How does a small protein grip an exposed β-strand flanked by greasy patches and charged side chains? It must satisfy the strand's backbone hydrogen bonds while fitting the mixed chemistry on either side. Here a 64-residue minibinder faces that problem on a helix-turn-helix transcriptional regulator from Pseudomonas. None of these binders has been made or assayed, so every structure and binding effect is a prediction.

Target sequence: MKRVAYASVDLRRVAPDAPLQRLRAVPASAPQTLAIEDDLLLLRLDASHSGTGVQRTCELLGGPLLCLTFLEQGHVQYADRKGRCWRFEAGQSIAQLLHAPQQASRFRFGRGACGLHLLVGERTLRRYLGDQQAWRLLNCQGEAPLLQHATSRDACSHVQALATRLAQGQCAPLDTHLHVLNLLSHPLRQLAVSSQATPLLPAAQVKRLEQARQLLHDELDQPLTVALLCRRVGLSAAKLKQGFHALFDTTPYRMLLELRMRRALVLLQEGCQVAQVAYRVGYSHPSNFSAAFSGYFGFAPKEVGKRGAVPT

Starting binder: GVEHVALAYENYPSEEAFIAETKRDIREAIRDGNDAIEFMVYEEDLPIVAKAVDEFFEEERRAQ

Predicted structure:
């Protein structure tokens, strides 16, 4: 059972006789966080944090995740990119899929809002739903909540027990896991029921999917979206995503990420500067590239020369 | 501003590699004009991050 910590260092220059700058915990401003598994995190929901902990968790894990929200007090609003709004009320449980860290910044926490977030990565979803159902879930389109319903009385007791463990810093791994599994059971069963078996693909659809794959290879440095891919190959978003799973055992986004990261590694090995590499593989901001690279390979872009070709 | 970094020790081949990367992140954050750098890490990794921070600033003081 791993706890996540937030700590900072003041970088500002101070008087020559000032104390040595040291790493300091950020306890008052950081959400309480506990890593149940490498890709399964429990966070305290607190109005003062405006989704910062959720956003940082998305960055830490480097991929899409299922965000479960158990709201006990106050209200929370979520606005998607198209301006559609949802309001979450005290006593509700909500499931949302987060594809990018920026989605977390669109939460609005009402005064006194509190509860828990349970953030579930792809590996844990595959473990409990199976590969096919987890793939279908992670490829759902849109930002609308997948579930929104009253929290059961049983779930409320688990939420309170976990909130107490977070506040006290207690780490009883078995009991904590049991509470987490109880909170996962209902949402995951509901989401699994909404999944459908993948049908056989027509030959024409297969050909268009291969064209989409080729487009990702040829134009990885461009601002490619699922919508653009769909337009160019003549497929709906649902068929594109379903077909990528069926034919390539991946998603369009994951394939693009892999292509970009592999190209980035080659460019870094050739001695290109990190910022130039980021631009060449389709990132507008080097910090976003560095986070994605580190999440994908397990080491920073700066280390490419030191790490060599030996994986360990 | 504040530079935000998420690090996991298990993603590095050695303690030396992790410390070197942490020091580079601090140096880059300073070059970019940030007021602070904030780390999101597992608690078990805090001692190593602290070691890297202490070594970085000790080296900086000696270079002055």
């Amino acid at each position: 059972m791993k706890r996540v910590a937030y700590a900072s260092v003041d970088l500002r220059r101070v008087a020559p006789d000032a104390p040595l700058q040291r790493l300091r915990a950020v306890p008052a401003s950081a959400p309480q966080t506990l890593a149940i598994e490498d890709d399964l995190l429990l966070l305290r929901l607190d109005a003062s944090h405006s989704g910062t902990g959720v956003q940082r968790t998305c960055e830490l894990l480097g991929g899409p995740l299922l965000c479960l929200t158990f709201l006990e007090q106050g209200h929370v609003q979520y606005a998607d990119r198209k301006g559609r709004c949802w309001r979450f009320e005290a006593g509700q449980s909500i499931a949302q899929l987060l594809h990018a860290p920026q989605q977390a910044s669109r939460f609005r926490f009402g005064r006194g809002a509190c509860g828990l977030h349970l953030l579930v990565g792809e590996r844990t979803l595959r473990r409990y739903l199976g590969d096919q159902q987890a793939w279908r879930l992670l490829n759902c389109q849109g930002e609308a909540p997948l579930l929104q319903h009253a929290t059961s009385r049983d779930a409320c007791s688990h939420v309170q027990a976990l909130a107490t463990r977070l506040a006290q810093g207690q780490c009883a791994p078995l009991d904590t896991h049991l509470h987490v599994l109880n909170l996962l059971s209902h949402p995951l069963r509901q989401l699994a029921v909404s999944s459908q078996a993948t049908p056989l693909l027509p030959a024409a659809q297969v050909k268009r999917l291969e064209q989409a794959r080729q487009l990702l290879h040829d134009e990885l440095d461009q601002p490619l979206t699922v919508a653009l891919l769909c337009r160019r190959v003549g497929l709906s978003a649902a068929k594109l995503k379903q077909g990528f799973h069926a034919l390539f055992d991946t998603t369009p986004y994951r394939m693009l990420l892999e292509l970009r990261m592999r190209r980035a590694l080659v460019l870094l090995q050739e001695g290109c500067q990190v910022a130039q590499v980021a631009y060449r593989v389709g990132y507008s901001h080097p910090s976003n590239f560095s986070a994605a690279f580190s999440g994908y390979f397990g080491f920073a872009p700066k280390e490419v020369g030191k790490r060599g070709a030996v994986p360990t | 501003g504040v530079e935000h970094v998420a690090l996991a020790y298990e993603n590095y081949p050695s303690e030396e590699a992790f410390i070197a990367e942490t020091k580079r992140d601090i140096r880059e954050a300073i070059r970019d004009g940030n007021d602070a750098i904030e780390f999101m890490v597992y608690e078990e990794d805090l001692p190593i991050v602290a070691k890297a921070v202490d070594e970085f600033f000790e080296e900086e003081r000696r270079a002055q």

The binder's second strand pairs with the target's N-terminal strand. Its first strand lies against the target helix bearing Arg56 and Leu60, and its second helix meets the target loop from Leu20 to Leu23. Each mutant is built on the running best, initially this design.

Replacing isoleucine 30 with threonine and glutamate 44 with aspartate leaves predicted affinity about the same. Thr30, in the first helix, only grazes target Leu11, where isoleucine packed, and the shorter Asp44 loses a salt bridge to target Lys2. Both contacts appear dispensable, but neither replacement is kept.

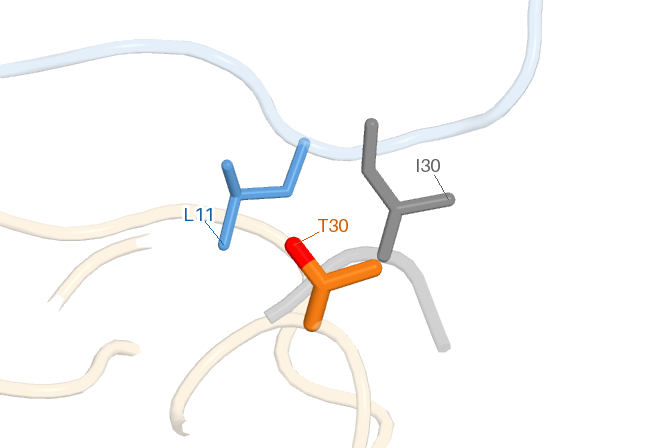
Isoleucine 30 to threonine beside target Leu11, with the old side chain gray, the new one orange and the target blue. Only one of the repeated predictions is pictured each time, with dashes for its possible hydrogen bonds; the text follows the consensus of the predictions, so the two can differ.

Changing glutamate 21 to glutamine also makes no appreciable difference to predicted affinity. Neither side chain at this first-helix position engages the target, and Glu21 stays.

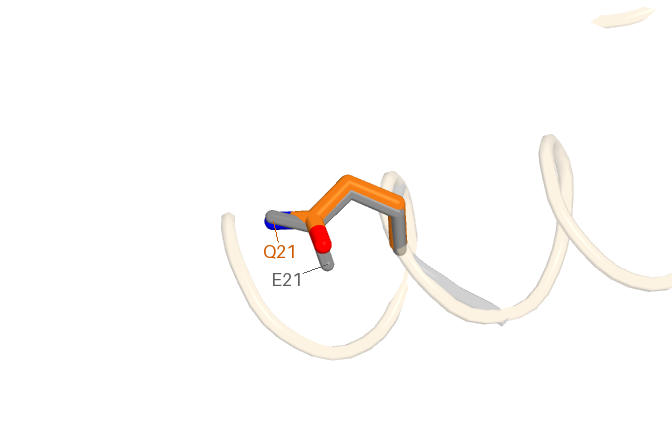
Glutamate 21 to glutamine, with the old binder overlaid on the new pose and no target residue near enough to draw.

With arginine 61 to lysine, predicted affinity holds steady. Near the end of the second helix, arginine merely brushes target Pro16 and Leu20, so lysine, which makes no lasting contact, has little to lose. The starting design remains the running best.

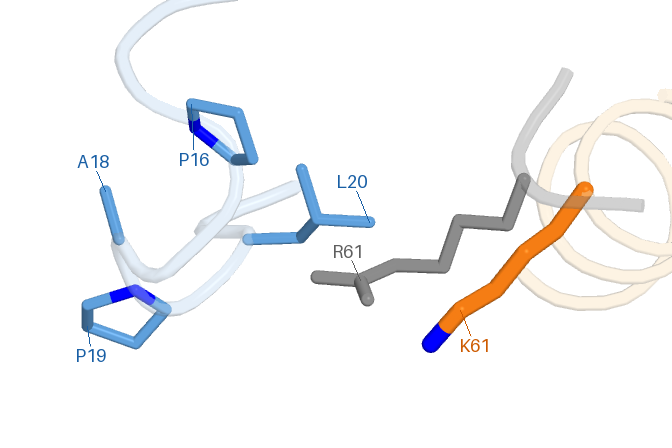
Arginine 61 to lysine, with target Pro16, Ala18, Pro19 and Leu20.

Changing alanine 6 to glycine increases predicted affinity. In the first strand, alanine rested against target Leu60; glycine instead hydrogen-bonds through its backbone to target Glu59, while binder His4 gains packing against target Thr52. Removing the methyl group may let the strand settle closer to the target helix. This mutant becomes the running best.

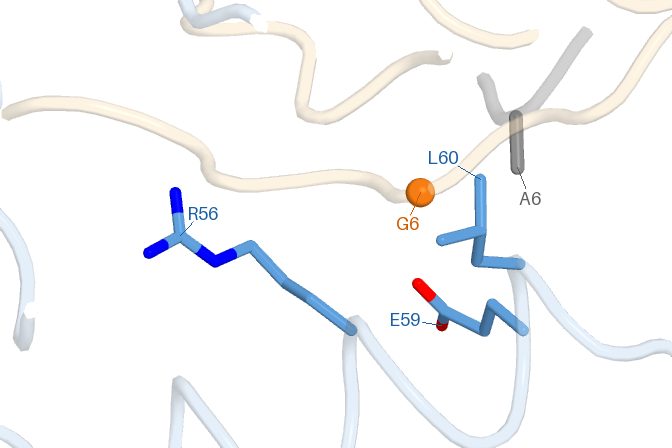
Alanine 6 to glycine, with target Arg56, Glu59 and Leu60.

The next mutant combines glutamate 3 to arginine with alanine 8 to serine, and predicted affinity is higher. Position 3 has no stable target contact either way. Ser8, in a loop, preserves alanine's packing against target Leu60 and adds a hydrogen bond to that residue's backbone. The hydroxyl is a plausible contributor, though its effect cannot be separated from the charge reversal. Both replacements carry forward.

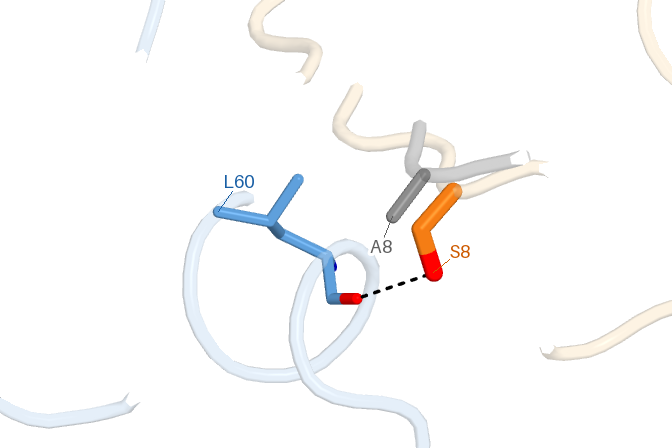
Alanine 8 to serine beside target Leu60.

On changing threonine 22 to asparagine, predicted affinity decreases sharply. Neither residue contacts the target from this first-helix site, yet binder Ala50 and Val53 lose their packing against target Leu23, and Val53 also leaves target Arg22. Asparagine may disturb how the binder's helices fit together. Thr22 is retained.

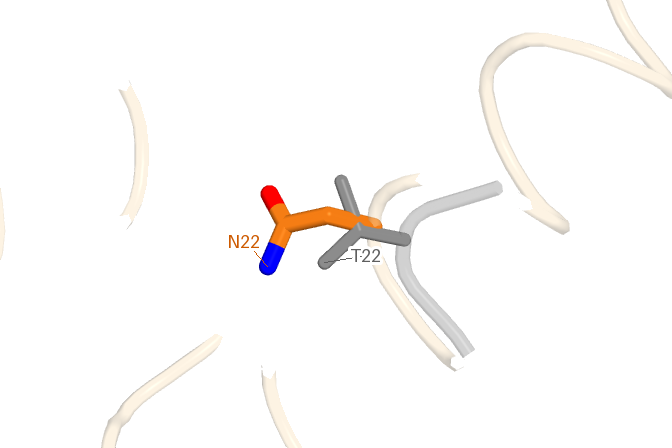
Threonine 22 to asparagine, with no target residue close enough to show.

Methionine 40 to glycine gives a much lower predicted affinity. From the second strand, methionine reaches target Val4, Tyr6, Arg56 and Leu60, bridging the target's strand and helix. Glycine hardly touches this surface, and the hydrogen bonds from binder His4 to target Arg56 and binder Gly6 to target Glu59 disappear too. Emptying the site seems to unsettle the neighboring strand, and the mutant is dropped.

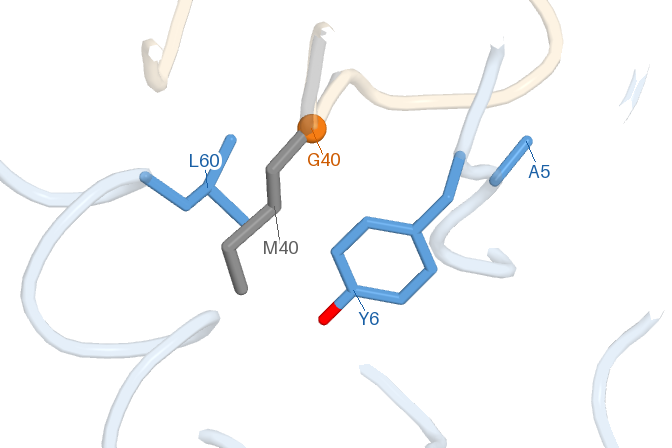
Methionine 40 to glycine, with the old binder overlaid on the new pose near target Ala5, Tyr6 and Leu60.

Pairing alanine 36 to isoleucine with methionine 40 to phenylalanine greatly decreases predicted affinity. Position 36 only skims the target strand before and after. Phe40 keeps methionine's partners and adds target Thr33, while binder Glu38 loses target Val26. These contacts do little to explain the drop. A rigid ring may fit poorly, or isoleucine may crowd the binder's fold; neither is kept.

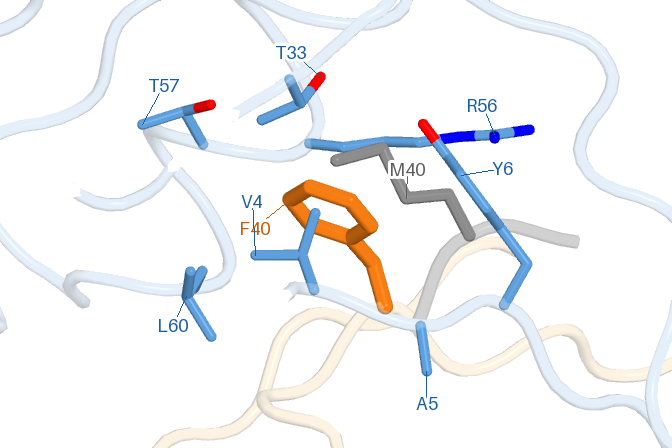
Methionine 40 to phenylalanine among target residues including Val4, Tyr6, Thr33, Arg56 and Leu60.

For methionine 40 to alanine, predicted affinity is far lower. Alanine still meets target Tyr6 and Arg56 but falls short of Val4 and Leu60, and the same first-strand hydrogen bonds vanish as with glycine. Together, the variants suggest a site suited to a long, flexible, nonpolar side chain. Met40 stays.

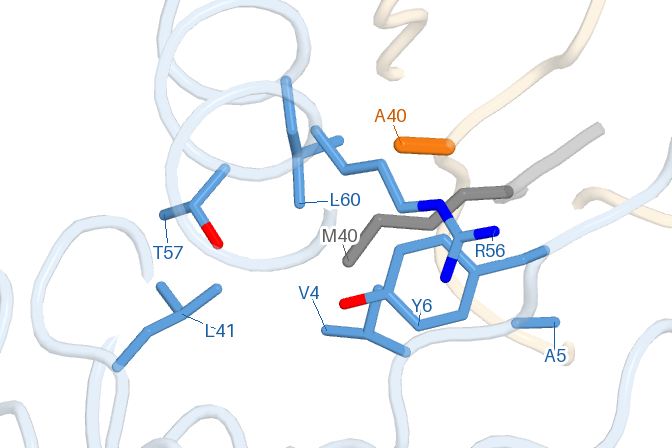
Methionine 40 to alanine among target residues including Val4, Tyr6, Arg56 and Leu60.

Changing phenylalanine 39 to tryptophan leaves predicted affinity essentially unchanged. This second-strand position keeps its backbone pairing with target Ala7 and packing against Leu23, and the larger ring also reaches Val9. Binder Val53, however, loses target Arg22 and Leu23, so gains and losses may cancel. The running best keeps Phe39.

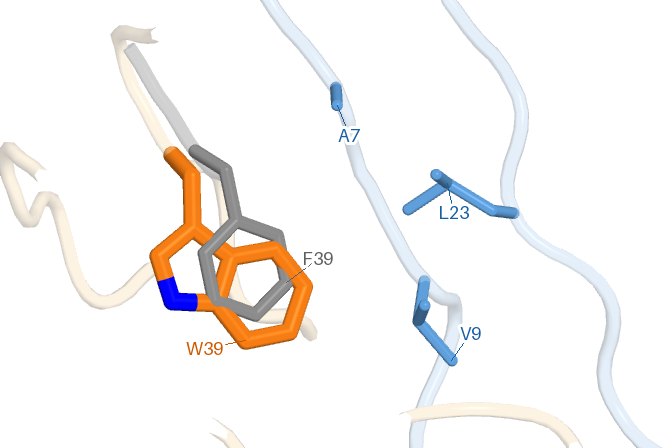
Phenylalanine 39 to tryptophan, with the old binder overlaid on the new pose near target Ala7, Val9 and Leu23.

With histidine 4 to serine, predicted affinity decreases. Serine still hydrogen-bonds to target Arg56 but lacks the ring's packing against Thr52 and Arg56. A hydrogen bond alone apparently cannot replace histidine, which is retained.

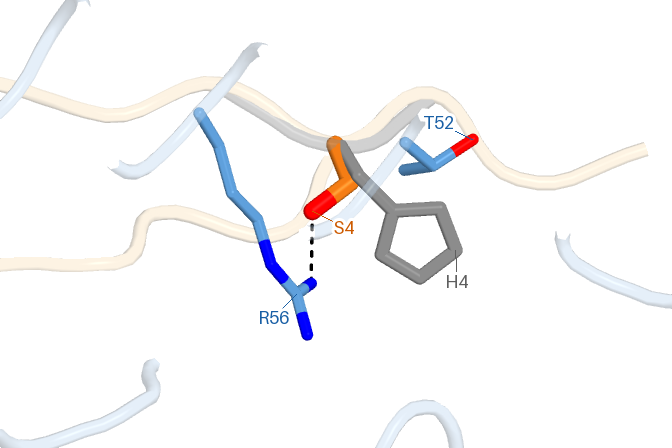
Histidine 4 to serine, with the old binder overlaid on the new pose near target Thr52 and Arg56.

A mutant carrying asparagine 34 to aspartate and phenylalanine 57 to glutamate has lower predicted affinity. Loop residue 34 stays at the fringe of target Leu11. In the second helix, Phe57 lay against target Val9 and Gln21, whereas Glu57 meets Pro19 and Leu20 and hydrogen-bonds to the Leu20 backbone. Binder Ala50 and Val53 also lose target Leu23. The new bond may not repay the lost nonpolar packing, although Asp34 could contribute. Both replacements are discarded.

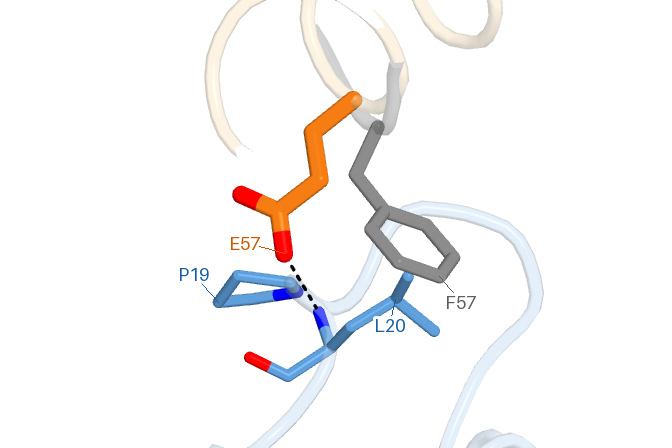
Phenylalanine 57 to glutamate, with the old binder overlaid on the new pose near target Pro19 and Leu20.

When isoleucine 37 to leucine accompanies tyrosine 42 to threonine, predicted affinity decreases steeply. Leu37 keeps the backbone pairing with target Val9 but loses packing against Val9 and Leu11. Farther along the second strand, Tyr42 touched target Lys2, Val4 and Leu60 and hydrogen-bonded to the Asp38 backbone; threonine retains only Lys2. Either loss could matter, and the mutant is set aside.

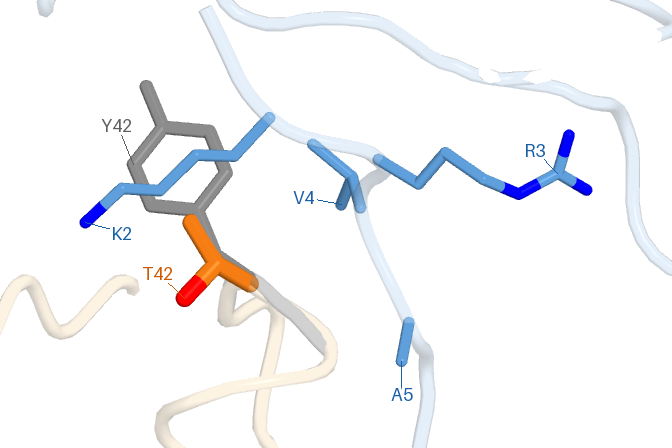
Tyrosine 42 to threonine, with the old binder overlaid on the new pose near target Lys2, Arg3, Val4 and Ala5.

Aspartate 35 to serine with valine 41 to glutamate yields a much lower predicted affinity. Ser35 keeps the loop's contacts with target Leu11 and Arg12 and adds a backbone bond to Arg12, while Glu41 still pairs with target Ala5. The losses lie elsewhere, between binder His4, Gly6 and Ser8 and the target helix. Perhaps a charge at position 41 disrupts the binder's core, but this pair cannot establish that. Neither replacement carries forward.

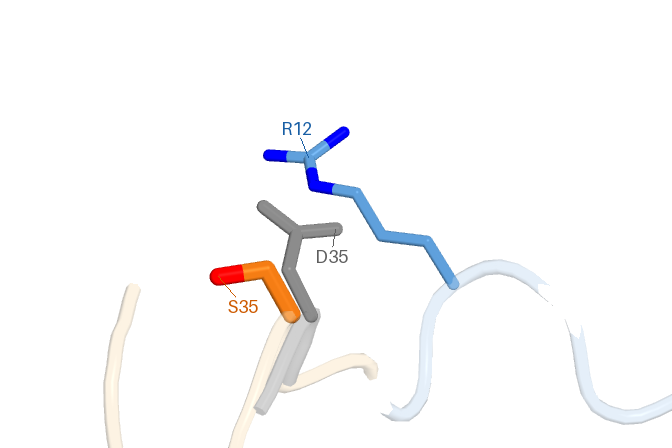
Aspartate 35 to serine beside target Arg12.

Changing glutamate 10 to lysine increases predicted affinity. This loop position trades a salt bridge with target Lys2 for a nearby like charge, so its own contacts do not explain the result. Elsewhere, binder Glu38 gains a hydrogen bond to target Ser29 and Met40 gains packing against target Thr57, suggesting a favorable adjustment of the interface. The mutant becomes the running best.

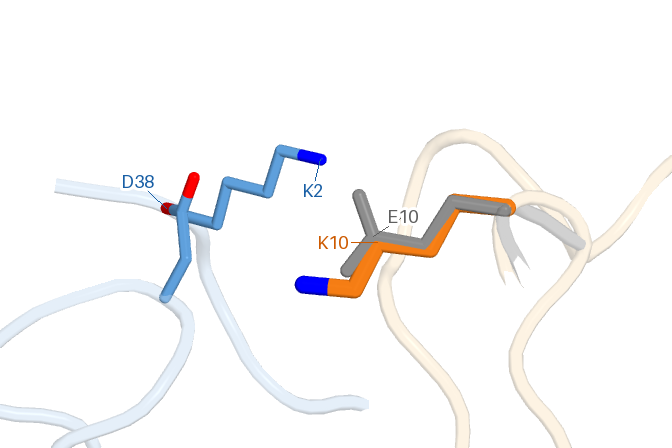
Glutamate 10 to lysine, with the old binder overlaid on the new pose near target Lys2 and Asp38.

With arginine 31 to alanine and tyrosine 42 to glutamate, predicted affinity is far lower. First-helix Arg31 gives up only a glancing contact with target Gly308. Glu42 forms a salt bridge to target Lys2 but forfeits tyrosine's packing and its bond to the target Asp38 backbone. Losing tyrosine is the likelier cause, though it is never replaced alone. The running best stands.

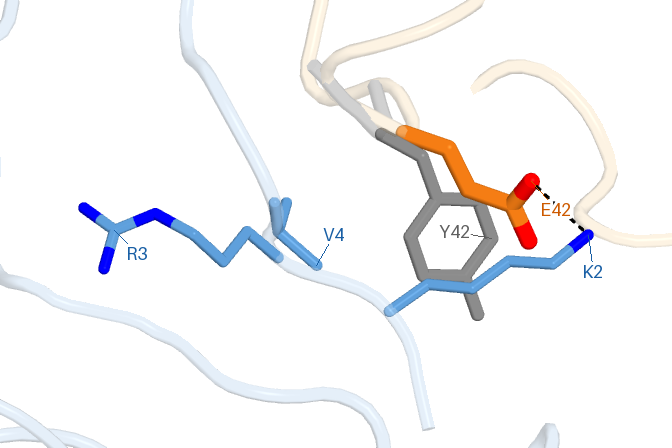
Tyrosine 42 to glutamate, with the old binder overlaid on the new pose near target Lys2, Arg3 and Val4.

The best design overall combines glutamate 3 to arginine, alanine 6 to glycine, alanine 8 to serine and glutamate 10 to lysine. Its predicted affinity is much higher than the starting binder's, and its interface is modelled with confidence.

Final binder: GVRHVGLSYKNYPSEEAFIAETKRDIREAIRDGNDAIEFMVYEEDLPIVAKAVDEFFEEERRAQ

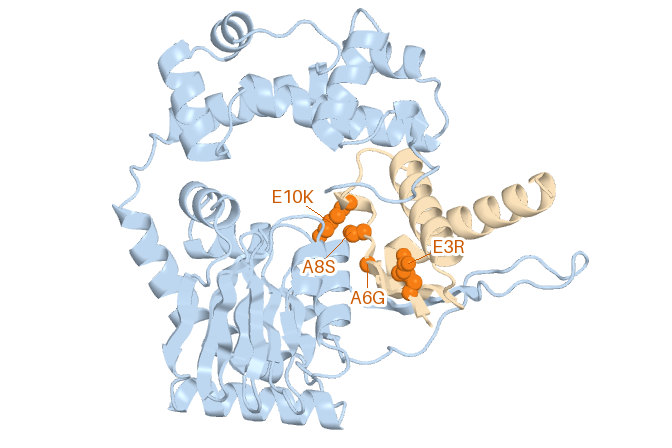
The final complex, with the target pale blue, the binder pale orange and side chains that differ from the start as orange spheres.

For this target, the predictions favor a binder strand that pairs through positions 37, 39 and 41 and presents a long, flexible methionine at 40. Against the target helix, they favor histidine's ring at 4 and glycine at 6, with lysine preferred over glutamate at 10 in the following loop. Paired replacements more tentatively support serine at 8, branched nonpolar residues at 37 and 41 (isoleucine and valine), tyrosine at 42 and phenylalanine at 57. Position 39 accepts either phenylalanine or tryptophan. The predictions argue against shrinking Met40, placing asparagine at 22 behind the interface, or giving up aromatic packing for an acidic side chain, even one that gains a hydrogen bond or salt bridge.